An antibody Fv against a head decoration protein from Pseudomonadota

The surface that this Fv covers on its target, a head decoration protein from Pseudomonadota, is made largely of loops. It includes the target's N-terminal segment and a region near the C terminus, where two short helices, the loop between them and the end of the chain present hydrophobic side chains bordered by acidic ones.

Target sequence: MPFIEQKPRTADFLLSEANGSRSRETGEMAPTATAIYAGQILALNADGRYVPFAGKGDEPDSPVKAVGVLYANVPASDEPQAVVVIRRDAEVAGELLFGLDADATTDLQEVGVIVRI

Starting design: VH: QVELVQSGAEVKKPGESLKISCKGSGYTFTKYNIGWVRQAPGKGLEWMGIILLFFDKTRYSPSFQGQVTISADKSISTAYLQWSSLKASDTAMYYCARGKKGGRGNYLDYWGQGTLVTVSS VL: DIALTQPASVSGSPGQSITISCTGTSSNVGRKVFMSWYQQHPGKAPKLMIYEDSNRASGVSNRFSGSKSGNTASLTISGLQAEDEADYYCSSSWGSSGPAVFGGGTKLTVL

Modelled complex:
């Protein structure tokens, strides 16, 4: 059988979270030309909608912050979409995250989302 | 300018130990990963392993698990590849390279010049 | 374990477009695998050309493009030039339930 790529599953990156849904928040994903998958590290745009965290490059003073991790897959859409985001008090499997770098790890730790390797 | 400078070529005999180095400069060393890649003469590239410096973790390809040791000294921005007992089959070019991502999407954006290791009796 | 299969060689004439394929074997269920492409001239270290399937590395000509469809990644070089003659390697990402691997490499000859 040739290589078959499967989508990430809802919350497959999530190792632990606070009781109930305290770690989860609802919000809006900004319109996106491509699907965005569970485990995507997210930032907020100027409109308060989620976008993929693109990194800080070599700019240590960049105002862009990694604020959470996408809970479930989101299809491409030219409209904002309701999403669930892991925003706090959780442990996440680093190997299952998209966009993970040292800056994202530091930013997530500030909101209590701990990356485990 | 991001630069990875590797230690010089080595000529060794079977059974000898060896530790080669890769010094990074022009960036925050501990924010990135260092991968090691082997290329036997006339052959393709082979992943050996990677050290995730921010997490202080090391991952090895199954073919190299137990065959080499990957380590680093963060205080001098240097990664190492080490053999306790070299074999003739270890004759190859060894590259270090910088990796940016720690999860899905890891890739090697800057490469060292290579260290040629020749093991012959 | 992921194995990446590339043709051993491809050739093209200056000004033409060529495509180098990289086909993976069966992978872990529920996993997304990102691909990268490296160029290696004789006697030199590899150079990153494409990362995360389709993003060009800094300083790489827009003549190089990457794509992925199903289990096959493709590197396309348009406007072929003599300096494109090199070995090309695809590679999977490290992580996501497995080690990174390289394809066997493809020797590009410009005739």

All structures and binding outcomes here come from computation, not from experimental measurement. Residues are numbered sequentially along each chain rather than by an antibody convention. Binder residues are labelled heavy or light, and residues with neither label belong to the target.

In the starting design, the heavy chain covers the C-terminal region. Heavy Phe54 and heavy Phe55 lie against nonpolar groups, while heavy Lys31 and heavy Arg59 form salt bridges with the target's Asp103 and Glu95, respectively. The light chain's CDR-L1 follows the target's N-terminal segment and also reaches Tyr37 and Phe98. Each variant is made from the best design so far, the incumbent, and is compared with it.

Variant 1. Two swaps are made in CDR-H2, heavy Phe54→Leu and heavy Arg59→Thr. The phenylalanine rests against Ala102 and Thr105 in a target helix, and the arginine pairs with Glu95. The combination is predicted to be severely harmful, and the starting design stays. No reliable pose emerges, so new contacts cannot be described. Losing either a flat ring or a charge pair could be costly, and this variant does not separate the two.

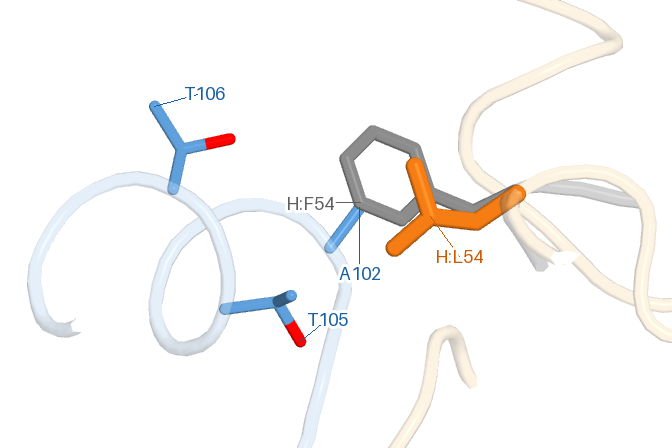
Heavy Phe54→Leu is laid onto the incumbent's pose near target Ala102, Thr105 and Thr106, with the old side chain gray, the new one orange and the target's residues blue. Here and below, any dashes link polar atoms that lie close in one sampled model; only those that persist from model to model count as bonds in the text.

Variant 2. Heavy Lys101→Gln and heavy Arg104→Gln remove two positive charges from CDR-H3. The lysine has no lasting contact with the target, whereas the arginine lies against Phe98. The pair is predicted to be harmless but brings no gain, and it is not kept. Heavy Gln101 meets Leu100, heavy Gln104 only grazes Gln40, Phe98 and Gly99, and light Lys32 loses its packing against Glu95's counterpart in the N-terminal segment, Glu5. Small gains and losses may cancel.

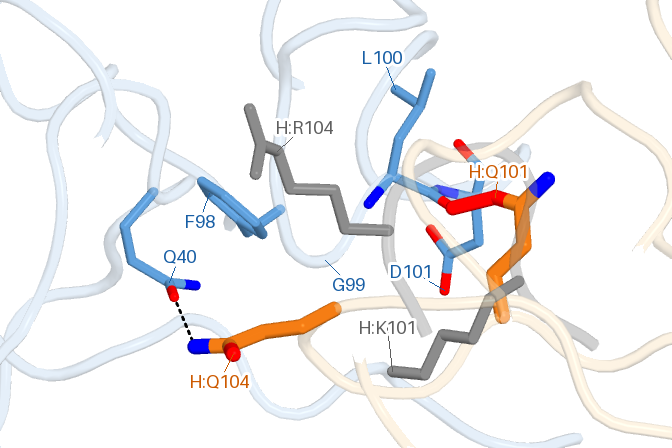
Heavy Lys101→Gln and heavy Arg104→Gln appear in the variant's pose with target Gln40, Phe98, Gly99, Leu100 and Asp101.

Variant 3. Light Gly30→Ala adds a methyl group to CDR-L1, where the glycine makes only glancing contact with the target's Gln6. This swap is predicted to improve binding, and the variant becomes the incumbent. The alanine sits against Phe3, and its backbone forms hydrogen bonds with the backbones of Ile4 and Gln6. Alanine is less flexible than glycine, so it probably steadies the loop for main-chain pairing while also covering part of an aromatic ring.

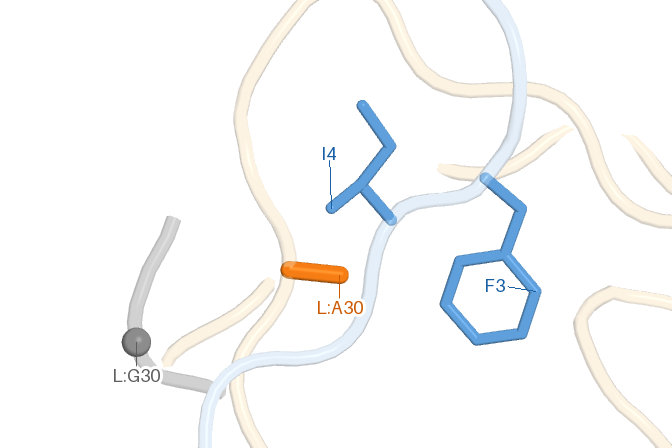
Light Gly30→Ala is shown in the variant's pose beside target Phe3 and Ile4.

Variant 4. Heavy Phe55→Thr replaces the CDR-H2 ring that contacts the target's Leu100, Thr105, Val115 and Ile117. The variant scores far below the incumbent and is set aside. The Fv cannot be placed on the target with confidence. A short, partly polar threonine is presumably unable to span the hydrophobic patch that the ring covers.

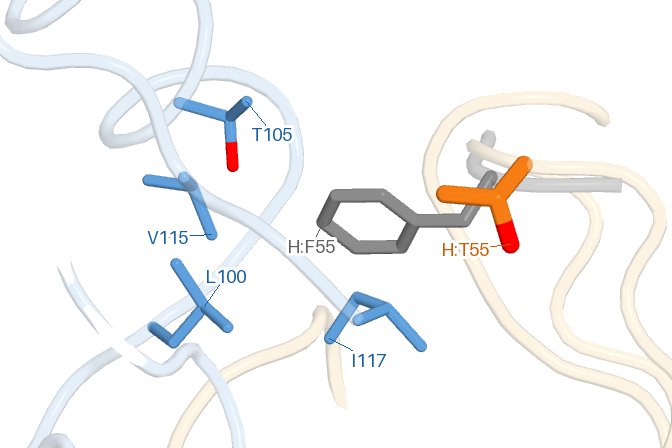
Heavy Phe55→Thr is overlaid on the incumbent's pose among target Leu100, Thr105, Val115 and Ile117.

Variant 5. Heavy Lys31→His in CDR-H1 accompanies light Lys32→Asn in CDR-L1. The heavy lysine touches Ala102 and pairs with Asp103, while the light lysine lies along Glu5 and Phe98 and shares a backbone hydrogen bond with Gln6. Together the swaps are computed to be unfavorable, and both are dropped. Heavy His31 keeps Ala102 but lacks the salt bridge, and light Asn32 makes no stable contact. Nearby, light Val29 loses its contact with Gln6, and light Ala30 loses its Phe3 packing and its bond to Gln6. The cost may come from the missing charge pair, the loosened CDR-L1, or both.

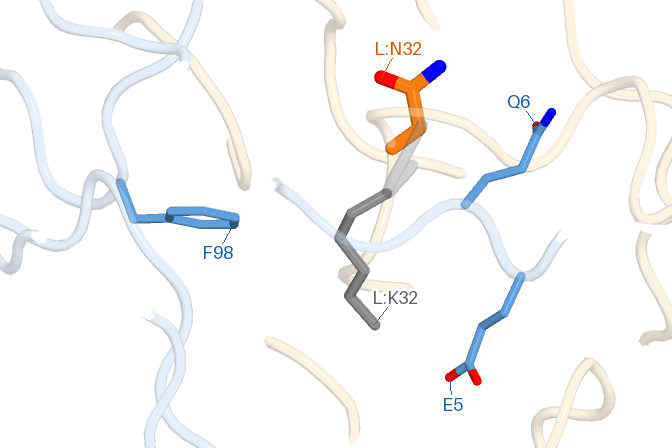
Light Lys32→Asn is drawn with target Glu5, Gln6 and Phe98.

Variant 6. Heavy Gly103→Arg puts a long, charged side chain into CDR-H3, where the glycine skims Gly94, Glu95, Leu97 and Leu100. It is predicted to impair binding greatly, so the incumbent stands. The arginine finds only faint contacts, including Thr34, Gln40 and Phe98. Its neighbours, heavy Gly102 and heavy Arg104, lose their backbone hydrogen bonds to Leu100 and Leu97, although heavy Lys101 and light Ser96 gain contacts. Glycine's small size or flexibility likely lets this loop lie close to the target's main chain.

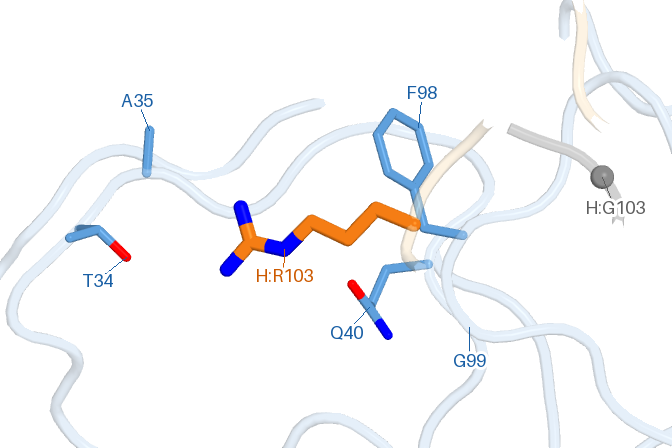
Heavy Gly103→Arg is seen in the variant's pose with target Thr34, Ala35, Gln40, Phe98 and Gly99.

Variant 7. Heavy Arg104→Gln now comes with light Lys32→His. In this incumbent the arginine lies across Leu96, Leu97 and Phe98 and hydrogen-bonds to the backbone of both leucines, while the lysine engages Glu5, Gln6 and Phe98. The pair is predicted to be harmful and is not retained. The pose shifts, heavy Gln104 merely brushes the surface around Tyr37, and light His32 has no steady partner. Light Arg31 and light Ser96 gain contacts, but light Ala30 leaves Phe3 and heavy Gly102 loses its bond to Leu100. Since variant 2 tolerates the glutamine, suspicion falls on the histidine, though the different background leaves this uncertain.

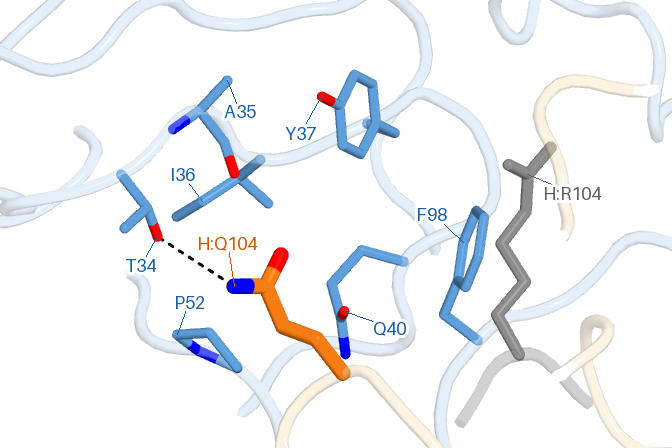
Heavy Arg104→Gln appears in the variant's pose near target Thr34 to Tyr37, Gln40, Pro52 and Phe98.

Variant 8. Heavy Phe55→Val is combined with light Ser96→Leu in CDR-L3. The ring covers Leu100, Thr105, Val115 and Ile117, and the serine just reaches the target's Leu96. This variant scores below the incumbent, which remains in place. Of the ring's partners, heavy Val55 keeps only Ile117, while light Leu96 takes up contact with Leu100. Heavy Arg104 also releases the target's Leu96. As with threonine, the smaller side chain at heavy position 55 probably leaves the patch underfilled, although the leucine's own effect is unknown.

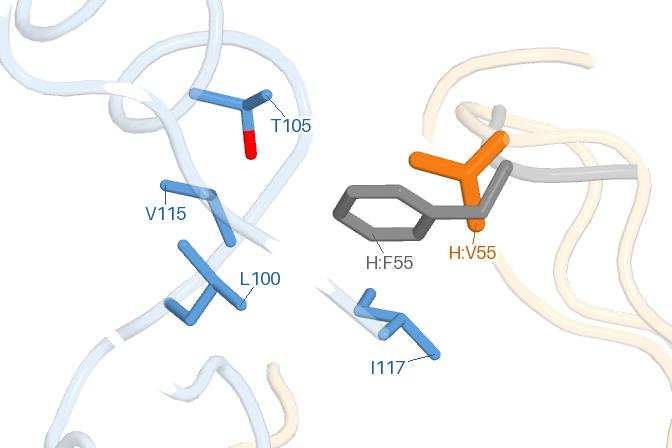
Heavy Phe55→Val is shown with target Leu100, Thr105, Val115 and Ile117.

Variant 9. Light Ser27→Met and light Lys32→Trp both enlarge CDR-L1 side chains. The serine has a marginal contact with Met1, and the lysine meets Glu5, Gln6 and Phe98. The result is computed to be unfavorable, and neither swap is carried forward. In a shifted pose, light Met27 finds no regular partner. Light Trp32 keeps the backbone bond to Gln6 but lies against Lys7, Pro8 and Tyr37. Heavy Gly102 and heavy Arg104 lose hydrogen bonds, which suggests that accommodating the larger residues costs contacts elsewhere.

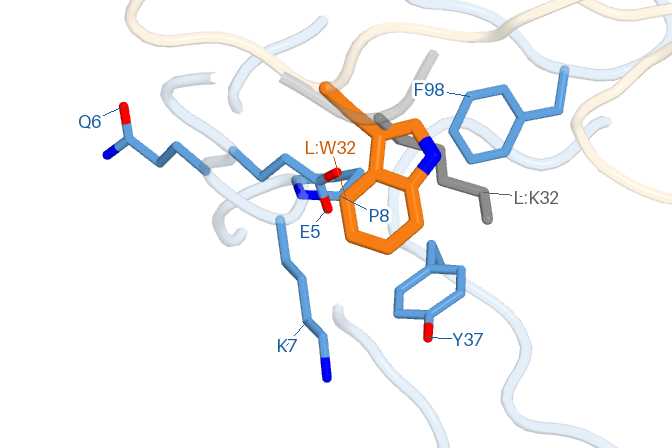
Light Lys32→Trp is drawn beside target Glu5 to Pro8, Tyr37 and Phe98.

Variant 10. Heavy Tyr27→His in CDR-H1 is paired with light Gly98→Thr in CDR-L3. The tyrosine grazes Asp58, and the glycine has no persistent target contact. The pair is predicted to be helpful, and both swaps join light Ala30 in the new incumbent. Neither new residue gains a contact, but the pose shifts. Heavy Lys101 now hydrogen-bonds to the backbone of Gly57, lies against Asp101 and forms a salt bridge with Asp103, while heavy Gly102 and heavy Arg104 give up bonds to Leu100 and Leu96. The benefit may be indirect, since the swapped residues' own contacts do not explain it.

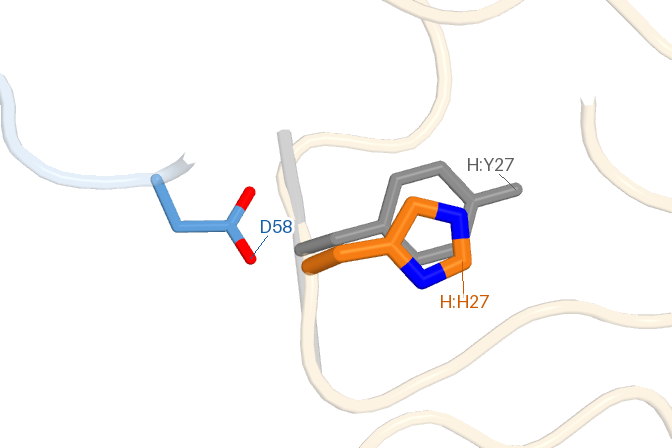
Heavy Tyr27→His is shown next to target Asp58.

Variant 11. Light Gly95→Ile introduces a branched side chain into CDR-L3, at a position in slight contact with the target's Leu97. The swap is predicted to impair binding and is discarded. The isoleucine only skims Glu95, and the pose moves. Heavy Lys101 trades its links to Gly57 and Asp103 for Gly99 and a salt bridge with Asp101, and heavy Gly102 loses its hydrogen bond to Asp101. The added bulk seems to disturb CDR-H3 without supplying useful packing.

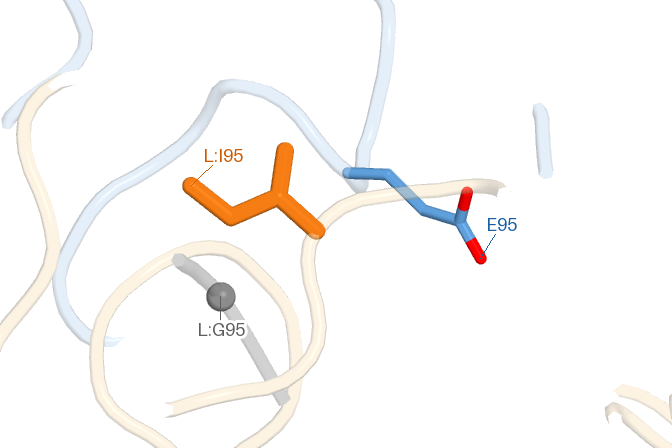
Light Gly95→Ile is seen in the variant's pose beside target Glu95.

Variant 12. The CDR-H2 swaps heavy Phe54→His and heavy Lys57→Thr replace a ring that touches Ala102 and Thr105 and a lysine that touches Ile117. The variant scores below the incumbent and goes no further. Both new residues keep the same partners, so the contacts do not account for the drop. Histidine's greater polarity is one possible cause, and the loss of a positive charge near the target's C terminus is another.

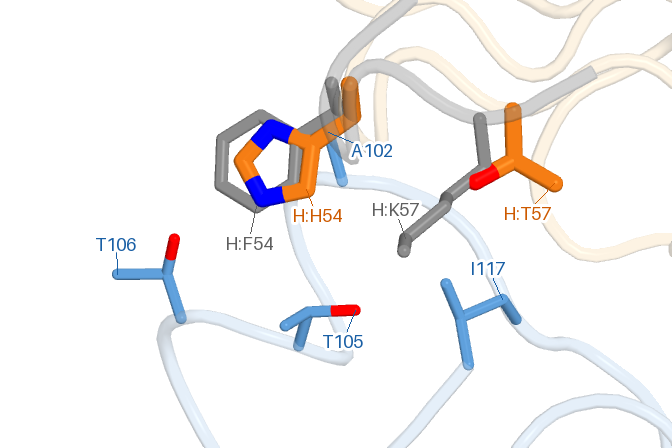
Heavy Phe54→His and heavy Lys57→Thr appear with target Ala102, Thr105, Thr106 and Ile117.

Variant 13. Heavy Arg104→Tyr is made alone, at a CDR-H3 residue that now rests against Phe98. It is computed to be unfavorable, and the arginine stays. The tyrosine contacts a different patch, made of Gly94, Glu95, Leu100 and Ile117, and the pose shifts. Despite some gains elsewhere, heavy Phe55 loses Val115, and heavy Lys101 and heavy Gly102 lose contacts with Asp101. The ring appears to win its packing at the expense of the surrounding fit.

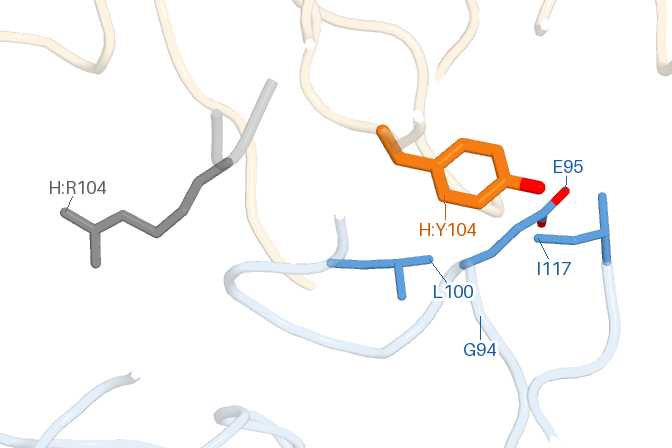
Heavy Arg104→Tyr is shown in the variant's pose with target Gly94, Glu95, Leu100 and Ile117.

Variant 14. Light Trp94→Arg and light Ser97→Ile alter CDR-L3. The tryptophan lightly brushes the target's Glu95 and Phe98, and the serine does the same with Gly94, Glu95 and Ile117. This variant scores above the incumbent and replaces it. Light Arg94 remains peripheral, but light Ile97 settles against Gly94, Glu95 and Leu100. Heavy Arg104 gains Pro52, light Lys32 gains Phe98, and light Gly24 pairs with the backbone of Phe3, while heavy Phe55 gives up Leu100 and light Phe34 leaves Tyr37. The isoleucine's packing is a plausible source of the gain, but a positive charge near Glu95 could also contribute, and neither swap is tested alone.

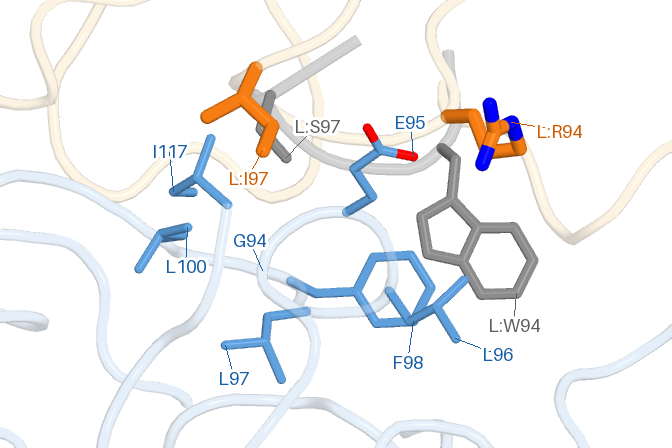
Light Trp94→Arg and light Ser97→Ile are drawn with target Gly94 to Phe98, Leu100 and Ile117.

Variant 15. Heavy Phe54→Arg and heavy Phe55→Tyr change both CDR-H2 rings. The first touches Ala102 and Thr105, and the second touches Thr105, Val115 and Ile117. The pair is computed to be strongly unfavorable, leaving the incumbent unchanged. No dependable pose is available to inspect. A charge and a hydroxyl group are probably costly to bury against this largely nonpolar surface, though their shares cannot be separated.

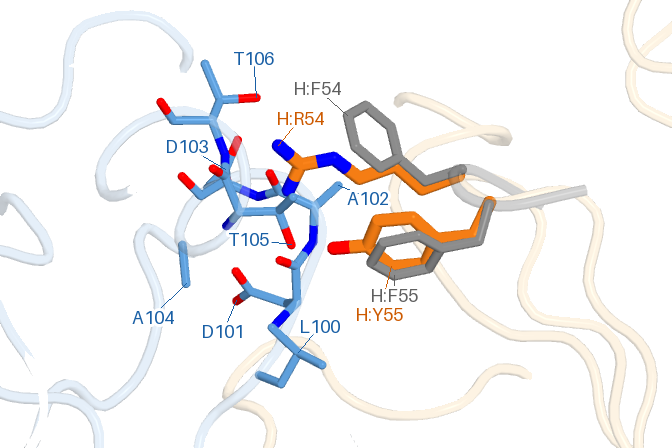
Heavy Phe54→Arg and heavy Phe55→Tyr are laid onto the incumbent's pose along target Leu100 to Thr106.

The best design overall is variant 14, which carries heavy Tyr27→His, light Gly30→Ala, light Trp94→Arg, light Ser97→Ile and light Gly98→Thr. It scores far above the starting design, and its interface is predicted with confidence.

Final design: VH: QVELVQSGAEVKKPGESLKISCKGSGHTFTKYNIGWVRQAPGKGLEWMGIILLFFDKTRYSPSFQGQVTISADKSISTAYLQWSSLKASDTAMYYCARGKKGGRGNYLDYWGQGTLVTVSS VL: DIALTQPASVSGSPGQSITISCTGTSSNVARKVFMSWYQQHPGKAPKLMIYEDSNRASGVSNRFSGSKSGNTASLTISGLQAEDEADYYCSSSRGSITPAVFGGGTKLTVL

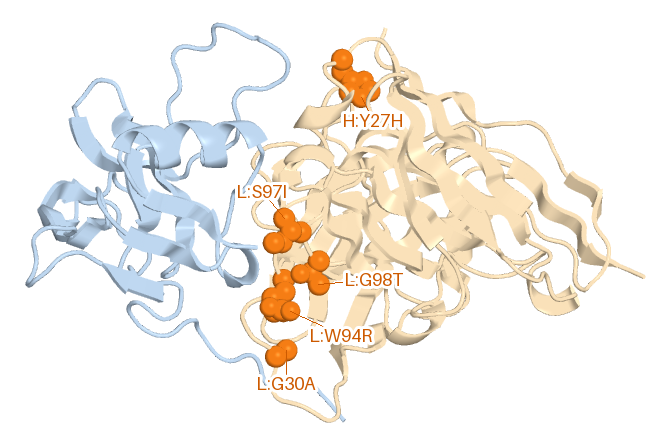
The whole final complex is shown with the target pale blue, the binder pale orange and the side chains that differ from the start as orange spheres.

Against this target, the predictions favor hydrophobic cover over the C-terminal patch. Phenylalanine at heavy position 55, against Thr105, Val115 and Ile117, has the clearest support. Phenylalanine also appears preferred at heavy position 54, and isoleucine at light position 97 beside Leu100, although both are judged only through paired swaps. Along the N-terminal segment, the predictions favor backbone pairing with CDR-L1, with alanine at light position 30 against Phe3. Lysine at light position 32 seems worth keeping, since each paired swap that removes it scores lower.

Around these areas, the best model matches acidic target residues with basic side chains. Heavy Lys31 and heavy Lys101 meet Asp103, heavy Arg59 meets Glu95, heavy Arg98 meets Asp58, light Arg31 meets Asp12, and light Lys68 meets Glu5, though none of these pairs is tested in isolation. The predictions disfavor smaller or more polar replacements for the CDR-H2 rings, bulky residues in place of heavy Gly103 or light Gly95, and tyrosine in place of heavy Arg104.